Client: What stands out at this site on Lotharella dynein light chain?

Consultant: A glutamate at the start of a target helix, touched by both chains of the antibody Fv. Every structure and binding verdict here is computed, with nothing measured.

Client: The target sequence is: MSDAKRPEAKKPEAKKDQNLVVIKVCKMAENMADIAVKTMIEGLEQSNDLHQAADYVKKKFEADKFVDEASGEKISTKGVWHCCIGRKFGAFVTFAEGNYIQFYYRQLCVIIWKSS

The starting Fv is: VH: QVQLVQSGGEVKKPGASVKVSCKASGYTSPNNVMSWVRQAPGQGLEWMGWIDLNSGDTNYEQKFQGRVTMTTDTSTGTAYMELRSLTSDDTAVYYCARATKLYFEDTLVLTMRVWGQGTTVTVSS VL: DIQLTQSPDSLAVSLGERATINCKSSQSLLNSNGETYSLAWYQQKPGQPPKLLIYWASYRASGVPDRFSGSGSGTDFTLTISSLQAEDVAVYYCQQSFGGPVTFGGGTKVDIK

Computed backbone of the complex, before any changes:
């Protein structure tokens, strides 16, 4: 069994990916995490500033209209949501169980969560 | 609900090339990749590579490096996989599968949540 | 490259009984969060493309029946079908994306006894 691999081979040997999303904390299902990332990127593509991008994310989640791409089942995002986007900040929040994600996109830290 | 629709089956002679198309219906994300996976008759699944649907960046499995080219047409939402210098060992069903590139810190997670119906390629003399 | 070894190659299980499928990785698949694994399970019914069942080793995909569950840690993973149904006749594959190229296990064929 040839299982002695160097630790540095954890990441794929891919081209430099400037649009890489790195999840720091995920307290939500994979389909909701995927939507959170997609929605944040949409907000940044449509907006001139970070406050408007965060507003976009909050409003999309509160509209509660997401569906799972594979199954077509509804992904519930009912409730009051919040979004924080910035380069250097500290934050500690209380969230409804299963409704929190923190990730990086480029140099931005993004936190999306639902009030408990 | 996203569906992936692939081009029809093909019969090829050794030495030829085949190009399979895969079109997504429905919403696509800027962070999506299309993986290509093949399955020889009676055999398991073999990953061939992926293409980033926005950037066009590719990552090929070493076995196929030099023989495979994956491309995308963002205007139509269509991904393509071309395999050259075919031999009888390339007879298989070829699948496209959509995944999101997600990293947990430095660990990649690729989960293939939507699969095309498959394209049968038969290579015979 | 990370190798995935599935066992058994095939099994026959009576309707309503438990089916257990194993997948062993040549190295740990633990994500950097220290909690989840870069391992997925797929079902492939005859004449159909694969379908995702389980992601992150133990999380059930949307629309997948409760009788399917994934477990395991480190290098040893298990797919369990708690009460086999006729529609569960299929080949099951594990898949990793932790490092290097994406790889699949060899598959486990599940039949009704």
């Amino acid at each position: 069994m040839s299982d002695a691999k160097r630790p540095e081979a954890k990441k794929p040997e891919a081209k430099k990916d400037q649009n890489l999303v790195v999840i720091k904390v995920c307290k939500m299902a994979e389909n909701m995490a995927d939507i959170a990332v997609k929605t944040m990127i949409e907000g940044l593509e449509q907006s001139n500033d970070l406050h408007q991008a965060a507003d976009y994310v909050k409003k999309k989640f509160e509209a509660d209209k997401f569906v799972d791409e594979a199954s077509g089942e509804k992904i519930s995002t009912k409730g009051v949501w919040h979004c924080c986007i910035g380069r250097k900040f500290g934050a500690f929040v209380t969230f409804a169980e299963g409704n929190y994600i923190q990730f990086y996109y480029r140099q931005l830290c993004v936190i999306i969560w639902k009030s408990s | 609900q996203v569906q992936l629709v692939q081009s029809g089956g093909e019969v090829k002679k050794p030495g030829a090339s085949v190009k399979v198309s895969c079109k997504a219906s429905g919403y696509t994300s800027p962070n999506n990749v299309m993986s290509w996976v093949r399955q020889a008759p009676g055999q398991g699944l073999e990953w061939m590579g992926w293409i980033d649907l926005n950037s066009g960046d590719t990552n090929y499995e070493q076995k196929f490096q030099g023989r495979v080219t994956m491309t995308t047409d963002t205007s139509t939402g269509t991904a393509y996989m071309e395999l050259r210098s075919l031999t009888s060992d390339d007879t298989a069903v070829y699948y496209c599968a959509r995944a999101t590139k997600l990293y947990f810190e430095d660990t990649l997670v690729l989960t293939m949540r939507v699969w095309g119906q498959g394209t049968t390629v038969t290579v015979s003399s | 490259d990370i190798q995935l070894t599935q066992s058994p190659d095939s099994l026959a299980v009576s309707l309503g009984e438990r089916a257990t499928i194993n997948c062993k990785s040549s190295q740990s698949l633990l994500n950097s969060n220290g909690e989840t694994y870069s391992l997925a399970w797929y079902q492939q019914k005859p004449g159909q493309p694969p379908k995702l069942l389980i992601y992150w080793a133990s999380y059930r995909a949307s629309g997948v029946p409760d009788r399917f569950s994934g477990s395991g840690s480190g290098t040893d993973f298990t797919l369990t079908i708690s009460s086999l149904q006729a529609e569960d006749v299929a080949v099951y594959y594990c898949q990793q994306s932790f490092g290097g190229p994406v790889t699949f296990g060899g598959g486990t064929k599940v039949d009704i006894k």

How do we name positions?

Consultant: H: and L: mark the antibody's heavy and light chains, each numbered sequentially. Unprefixed residues, like that glutamate, Glu30, are the target's.

Client: The first candidate combines H:R98I, H:L108F and L:Y55F. What happens?

Consultant: H:Arg98 forms a salt bridge with Glu69, H:Leu108 has no regular partner, and L:Tyr55 rests against Glu30, hydrogen-bonding to its backbone. The predicted effect is strongly negative. No reliable binding pose emerges, perhaps because two polar anchors disappear together.

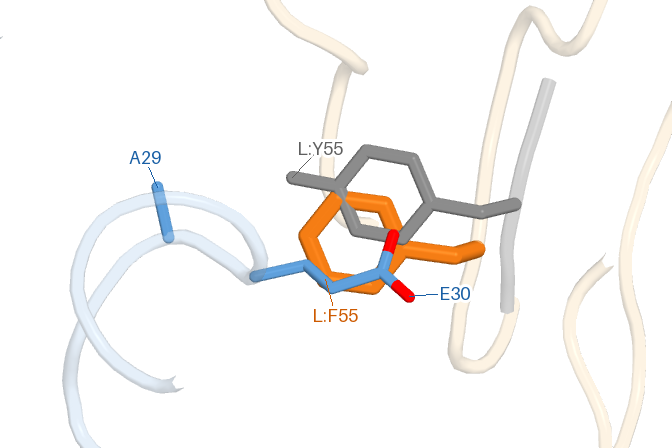
L:Y55F beside Ala29 and Glu30, with the old side chain gray, the new one orange and target residues blue. In every panel, a dashed line is a polar contact in that particular model; the discussion ignores those that don't recur across predictions.

Client: What about H:S29D, H:T111V and L:Y55L?

Consultant: H:Ser29 touches Lys38, while H:Thr111 and L:Tyr55 both hydrogen-bond to Glu30. Predicted affinity is far lower. The antibody's placement becomes uncertain; removing both hydroxyls around Glu30 is a plausible cause.

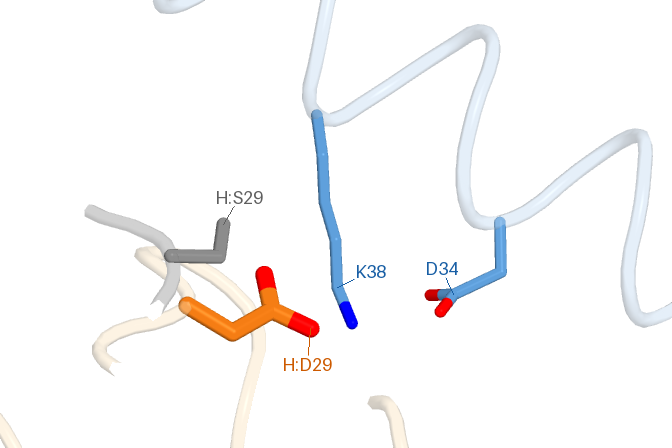
H:S29D with Asp34 and Lys38.

Client: And H:F104I with L:F98I?

Consultant: H:Phe104, in CDR-H3, lies against Ile23; L:Phe98 makes no consistent contact. This candidate is predicted to bind more weakly. H:Ile104 only grazes Ile23, and contacts with Leu20, Asp34 and Lys38 drop out elsewhere. Isoleucine may lack the ring's reach.

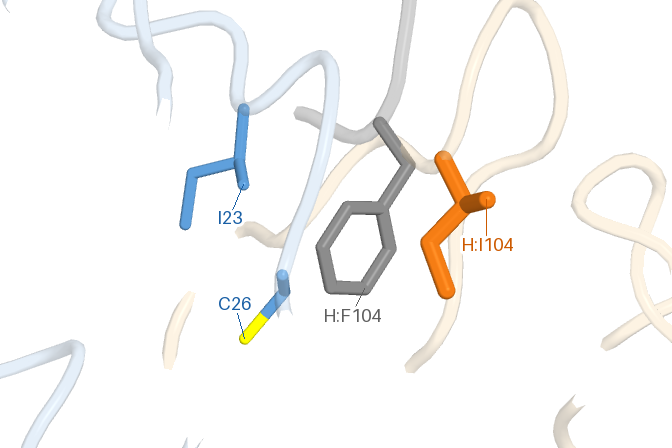
H:F104I with Ile23 and Cys26.

Client: How do H:L108Y and L:Y55D fare?

Consultant: H:Leu108 has no stable contact, while the framework residue L:Tyr55 holds Glu30. The pair is predicted to be severely damaging. No convincing complex forms. Aspartate gives up the ring and probably repels Glu30.

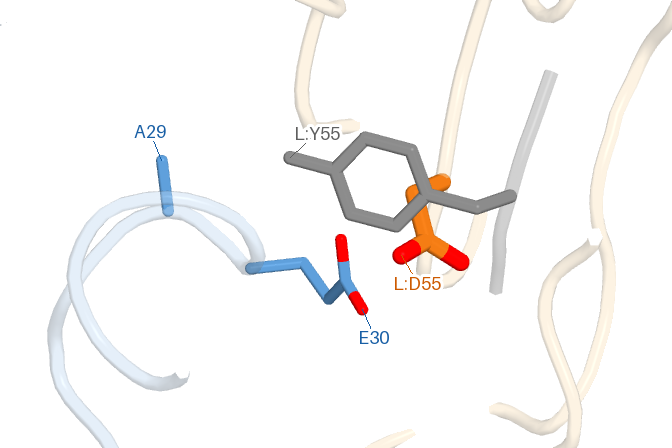
L:Y55D with Ala29 and Glu30.

Client: What does H:R113K do alone?

Consultant: H:Arg113, in CDR-H3, brushes Glu30, Asn31, Asp68 and Ala70. The replacement is predicted to be tolerated, without gain, so the start remains the best design so far. Lysine forms a salt bridge with Glu30, but H:Thr111 loses its hydrogen bond there, among other exchanges that seem to cancel.

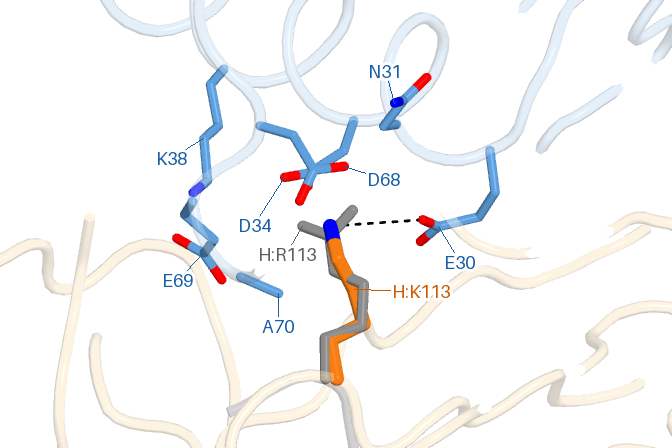
H:R113K among Glu30, Asn31, Asp68 and Ala70.

Client: Next, H:D57N with H:Y103R?

Consultant: H:Asp57, in CDR-H2, grazes Lys16. H:Tyr103, in CDR-H3, touches Leu20 and Val22 and pairs backbone to backbone with Ile23 on a target strand. Predicted affinity is higher, and both replacements carry forward. Arginine keeps that backbone bond and the Leu20 contact. The pose shifts, bringing H:Asn31 onto Asp34 and Val37, which may explain the gain.

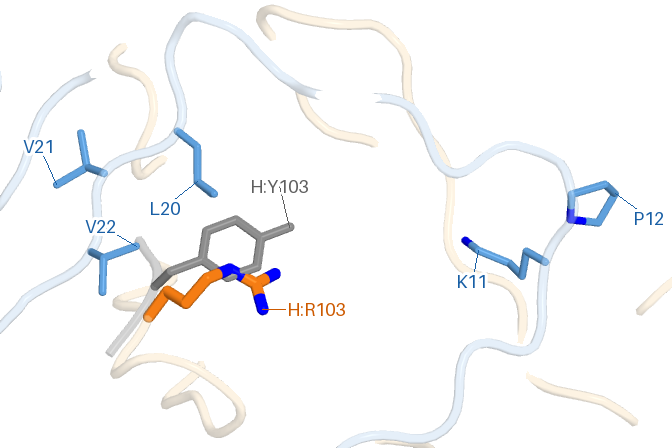
H:Y103R near Leu20, Val21 and Val22.

Client: What about H:S29K, H:N59Q and H:D106E?

Consultant: H:Ser29 now hydrogen-bonds to Asp34 besides touching Lys38, H:Asp106 meets Lys5, and H:Asn59 lacks a regular partner. The set is predicted to diminish binding. The antibody moves, losing that Asp34 bond and the Lys5 contact. H:Lys29 still touches Lys38, where like charges may repel.

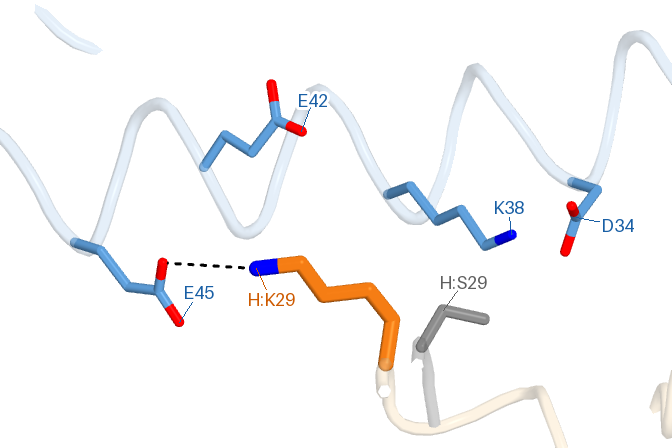
H:S29K with Asp34, Lys38, Glu42 and Glu45.

Client: And H:N31L by itself?

Consultant: H:Asn31, in CDR-H1, hydrogen-bonds to Asp34 and touches Val37. This candidate is predicted to bind more tightly and becomes the best design so far. Leucine surrenders the bond but spans Val21 and Val37, suggesting that covering this hydrophobic patch is worth more.

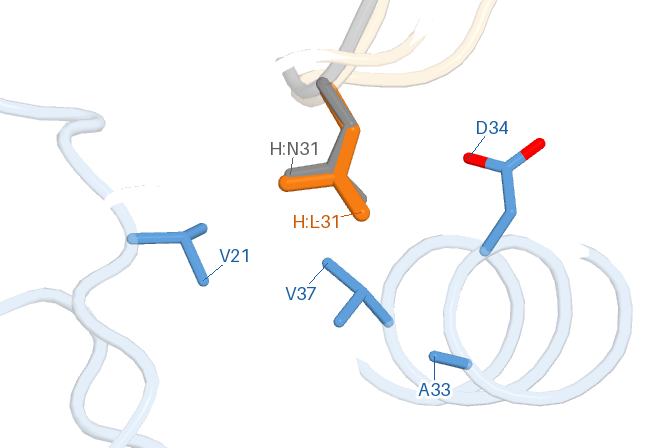
H:N31L with Val21, Ala33, Asp34 and Val37.

Client: What follows from H:F104W, H:R113G and L:Y55H?

Consultant: H:Phe104 contacts Ile23, H:Arg113 now forms salt bridges with Glu30 and Asp68, and L:Tyr55 holds Glu30. Predicted affinity is much lower, with no dependable pose. Glycine cannot make those bridges, a likely cost. Every candidate replacing L:Tyr55 has lost its pose, which implicates the tyrosine, though none changes it alone.

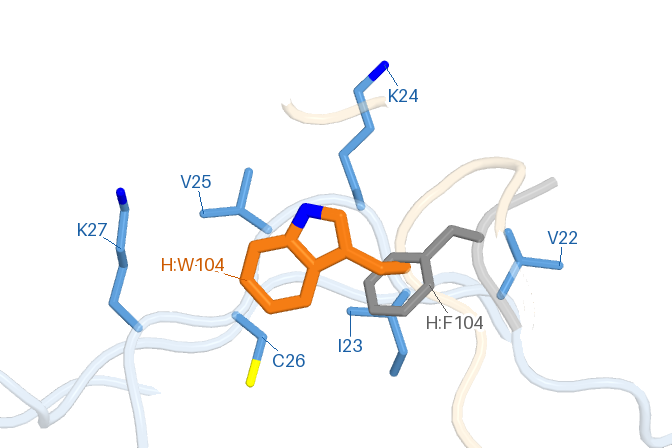
H:F104W laid onto the earlier design's pose, beside the target stretch from Val22 to Lys27.

Client: How about L:S62Y?

Consultant: L:Ser62, in CDR-L2, touches Asp68 and hydrogen-bonds to Ser71 and Glu73. The predicted effect is negative. Tyrosine leans on those two without either bond, and L:Gly63 loses its backbone bond to Glu73. This target loop apparently suits a hydroxyl held close to the backbone.

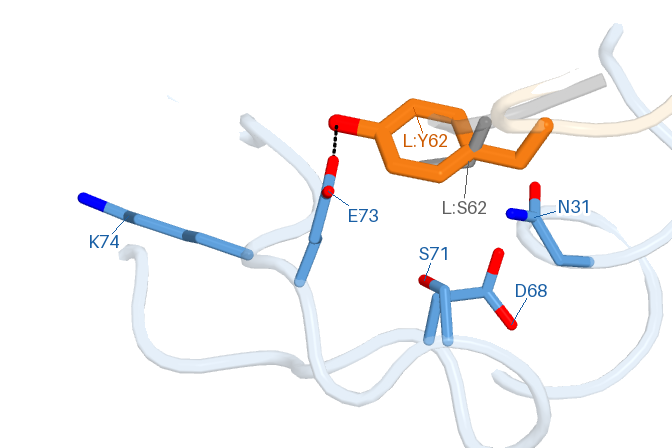
L:S62Y with Asp68, Ser71 and Glu73.

Client: And H:T100L, H:L102M and L:S38G?

Consultant: In CDR-H3, H:Thr100 touches Glu30 and H:Leu102 touches Ile23; L:Ser38 has no consistent partner. Together they are predicted to boost binding, and all three are kept. H:Leu100 adds Asp34, while H:Met102 reaches from Ile23 to Glu30, Ala33 and Asp34. Fuller packing between strand and helix probably outweighs a lost salt bridge from L:Glu35 to Lys27.

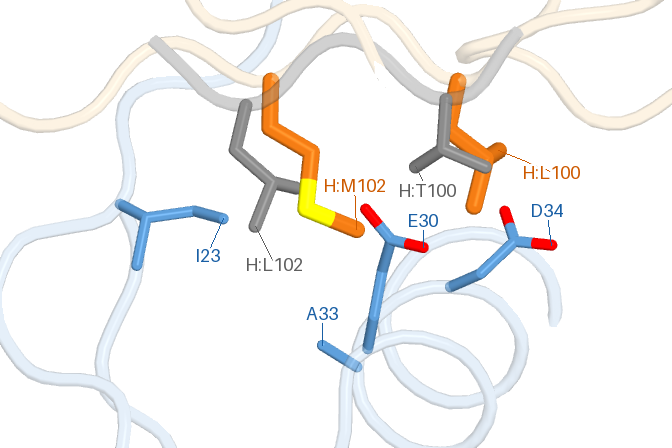
H:L102M and H:T100L with Ile23, Glu30, Ala33 and Asp34.

Client: What of H:T28S, H:N32D and H:F104L?

Consultant: H:Thr28 skims Lys38, H:Asn32 skims Glu69, and H:Phe104 sits on Ile23. This candidate is predicted to bind more weakly. Leucine still meets Ile23, H:Ser28 gains a backbone bond to Lys38, and H:Arg113 pairs with Asp34, while H:Gln1 loses packing against Ala70. These contacts do not clearly explain the decline.

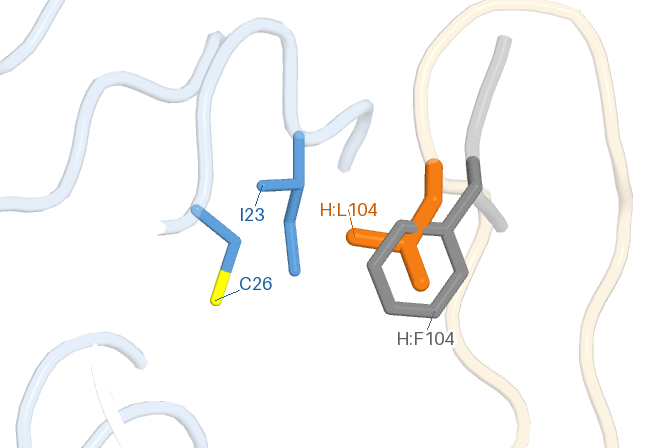
H:F104L with Ile23 and Cys26.

Client: What does the reversal H:N57D do?

Consultant: H:Asn57 hardly reaches Lys16. Predicted affinity is essentially unchanged, so asparagine stays. Aspartate merely brushes Gln18. That indifference suggests H:Y103R drives the gain from the earlier pair.

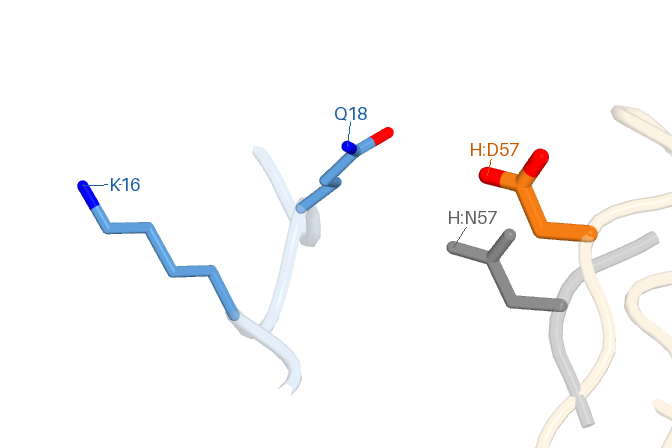
H:N57D with Lys16 and Gln18.

Client: And H:N57D together with H:L53P and H:V109S?

Consultant: H:Asn57 again just skims Lys16; neither H:Leu53 in CDR-H2 nor H:Val109 in CDR-H3 keeps a target contact. The combination is predicted to be advantageous and is retained. H:Asp57 grazes Lys15, H:Ser109 grazes Glu30, and H:Pro53 has no regular partner. Elsewhere, H:Arg113 adds a salt bridge with Glu69, H:Gln1 bonds to Ser71 and H:Tyr27 meets Asp34, although H:Glu105 loses a backbone bond to Ile23. The benefit may be indirect, through loop shape.

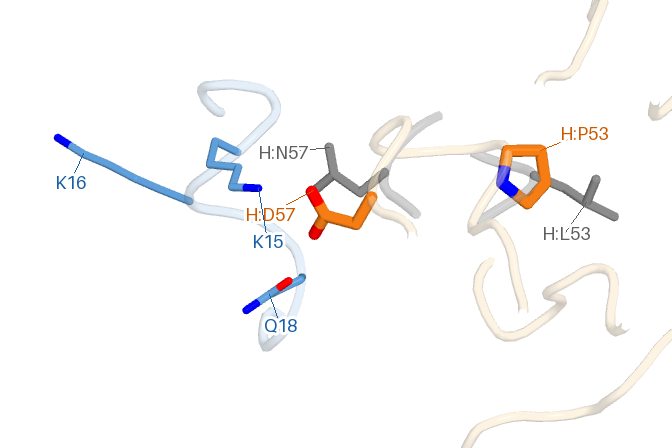
H:N57D and H:L53P with Lys15, Lys16 and Gln18.

Client: Which design is best overall?

Consultant: That one, with a confidently modelled interface and predicted affinity far higher than the start's. It carries H:N31L, H:L53P, H:T100L, H:L102M, H:Y103R, H:V109S and L:S38G.

Its sequence is: VH: QVQLVQSGGEVKKPGASVKVSCKASGYTSPLNVMSWVRQAPGQGLEWMGWIDPNSGDTNYEQKFQGRVTMTTDTSTGTAYMELRSLTSDDTAVYYCARALKMRFEDTLSLTMRVWGQGTTVTVSS VL: DIQLTQSPDSLAVSLGERATINCKSSQSLLNSNGETYGLAWYQQKPGQPPKLLIYWASYRASGVPDRFSGSGSGTDFTLTISSLQAEDVAVYYCQQSFGGPVTFGGGTKVDIK

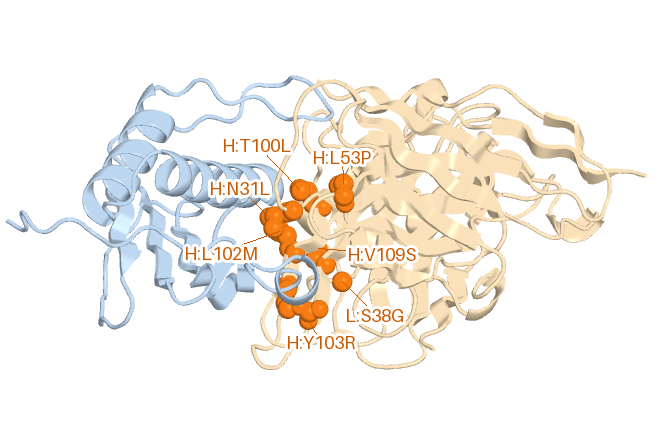
The whole final complex, target pale blue and binder pale orange, with side chains that differ from the start as orange spheres.

Client: So what does this target want from a binder?

Consultant: The predictions favor polar anchors around Glu30: the hydroxyls of L:Tyr55 and H:Thr111, plus a positive charge at H:113, where arginine also reaches Asp68 and Glu69. They favor hydrophobic coverage of strand and helix, with leucine at H:31 and, on evidence from combined replacements, leucine at H:100, methionine at H:102 and phenylalanine at H:104. Arginine suits H:103, whose backbone pairs with Ile23, and a small hydrogen-bonding side chain suits L:62 and probably H:29. They argue against bulk at L:62 and, less directly, against charge at H:29, stripping the arginines at H:98 and H:113, or replacing L:Tyr55.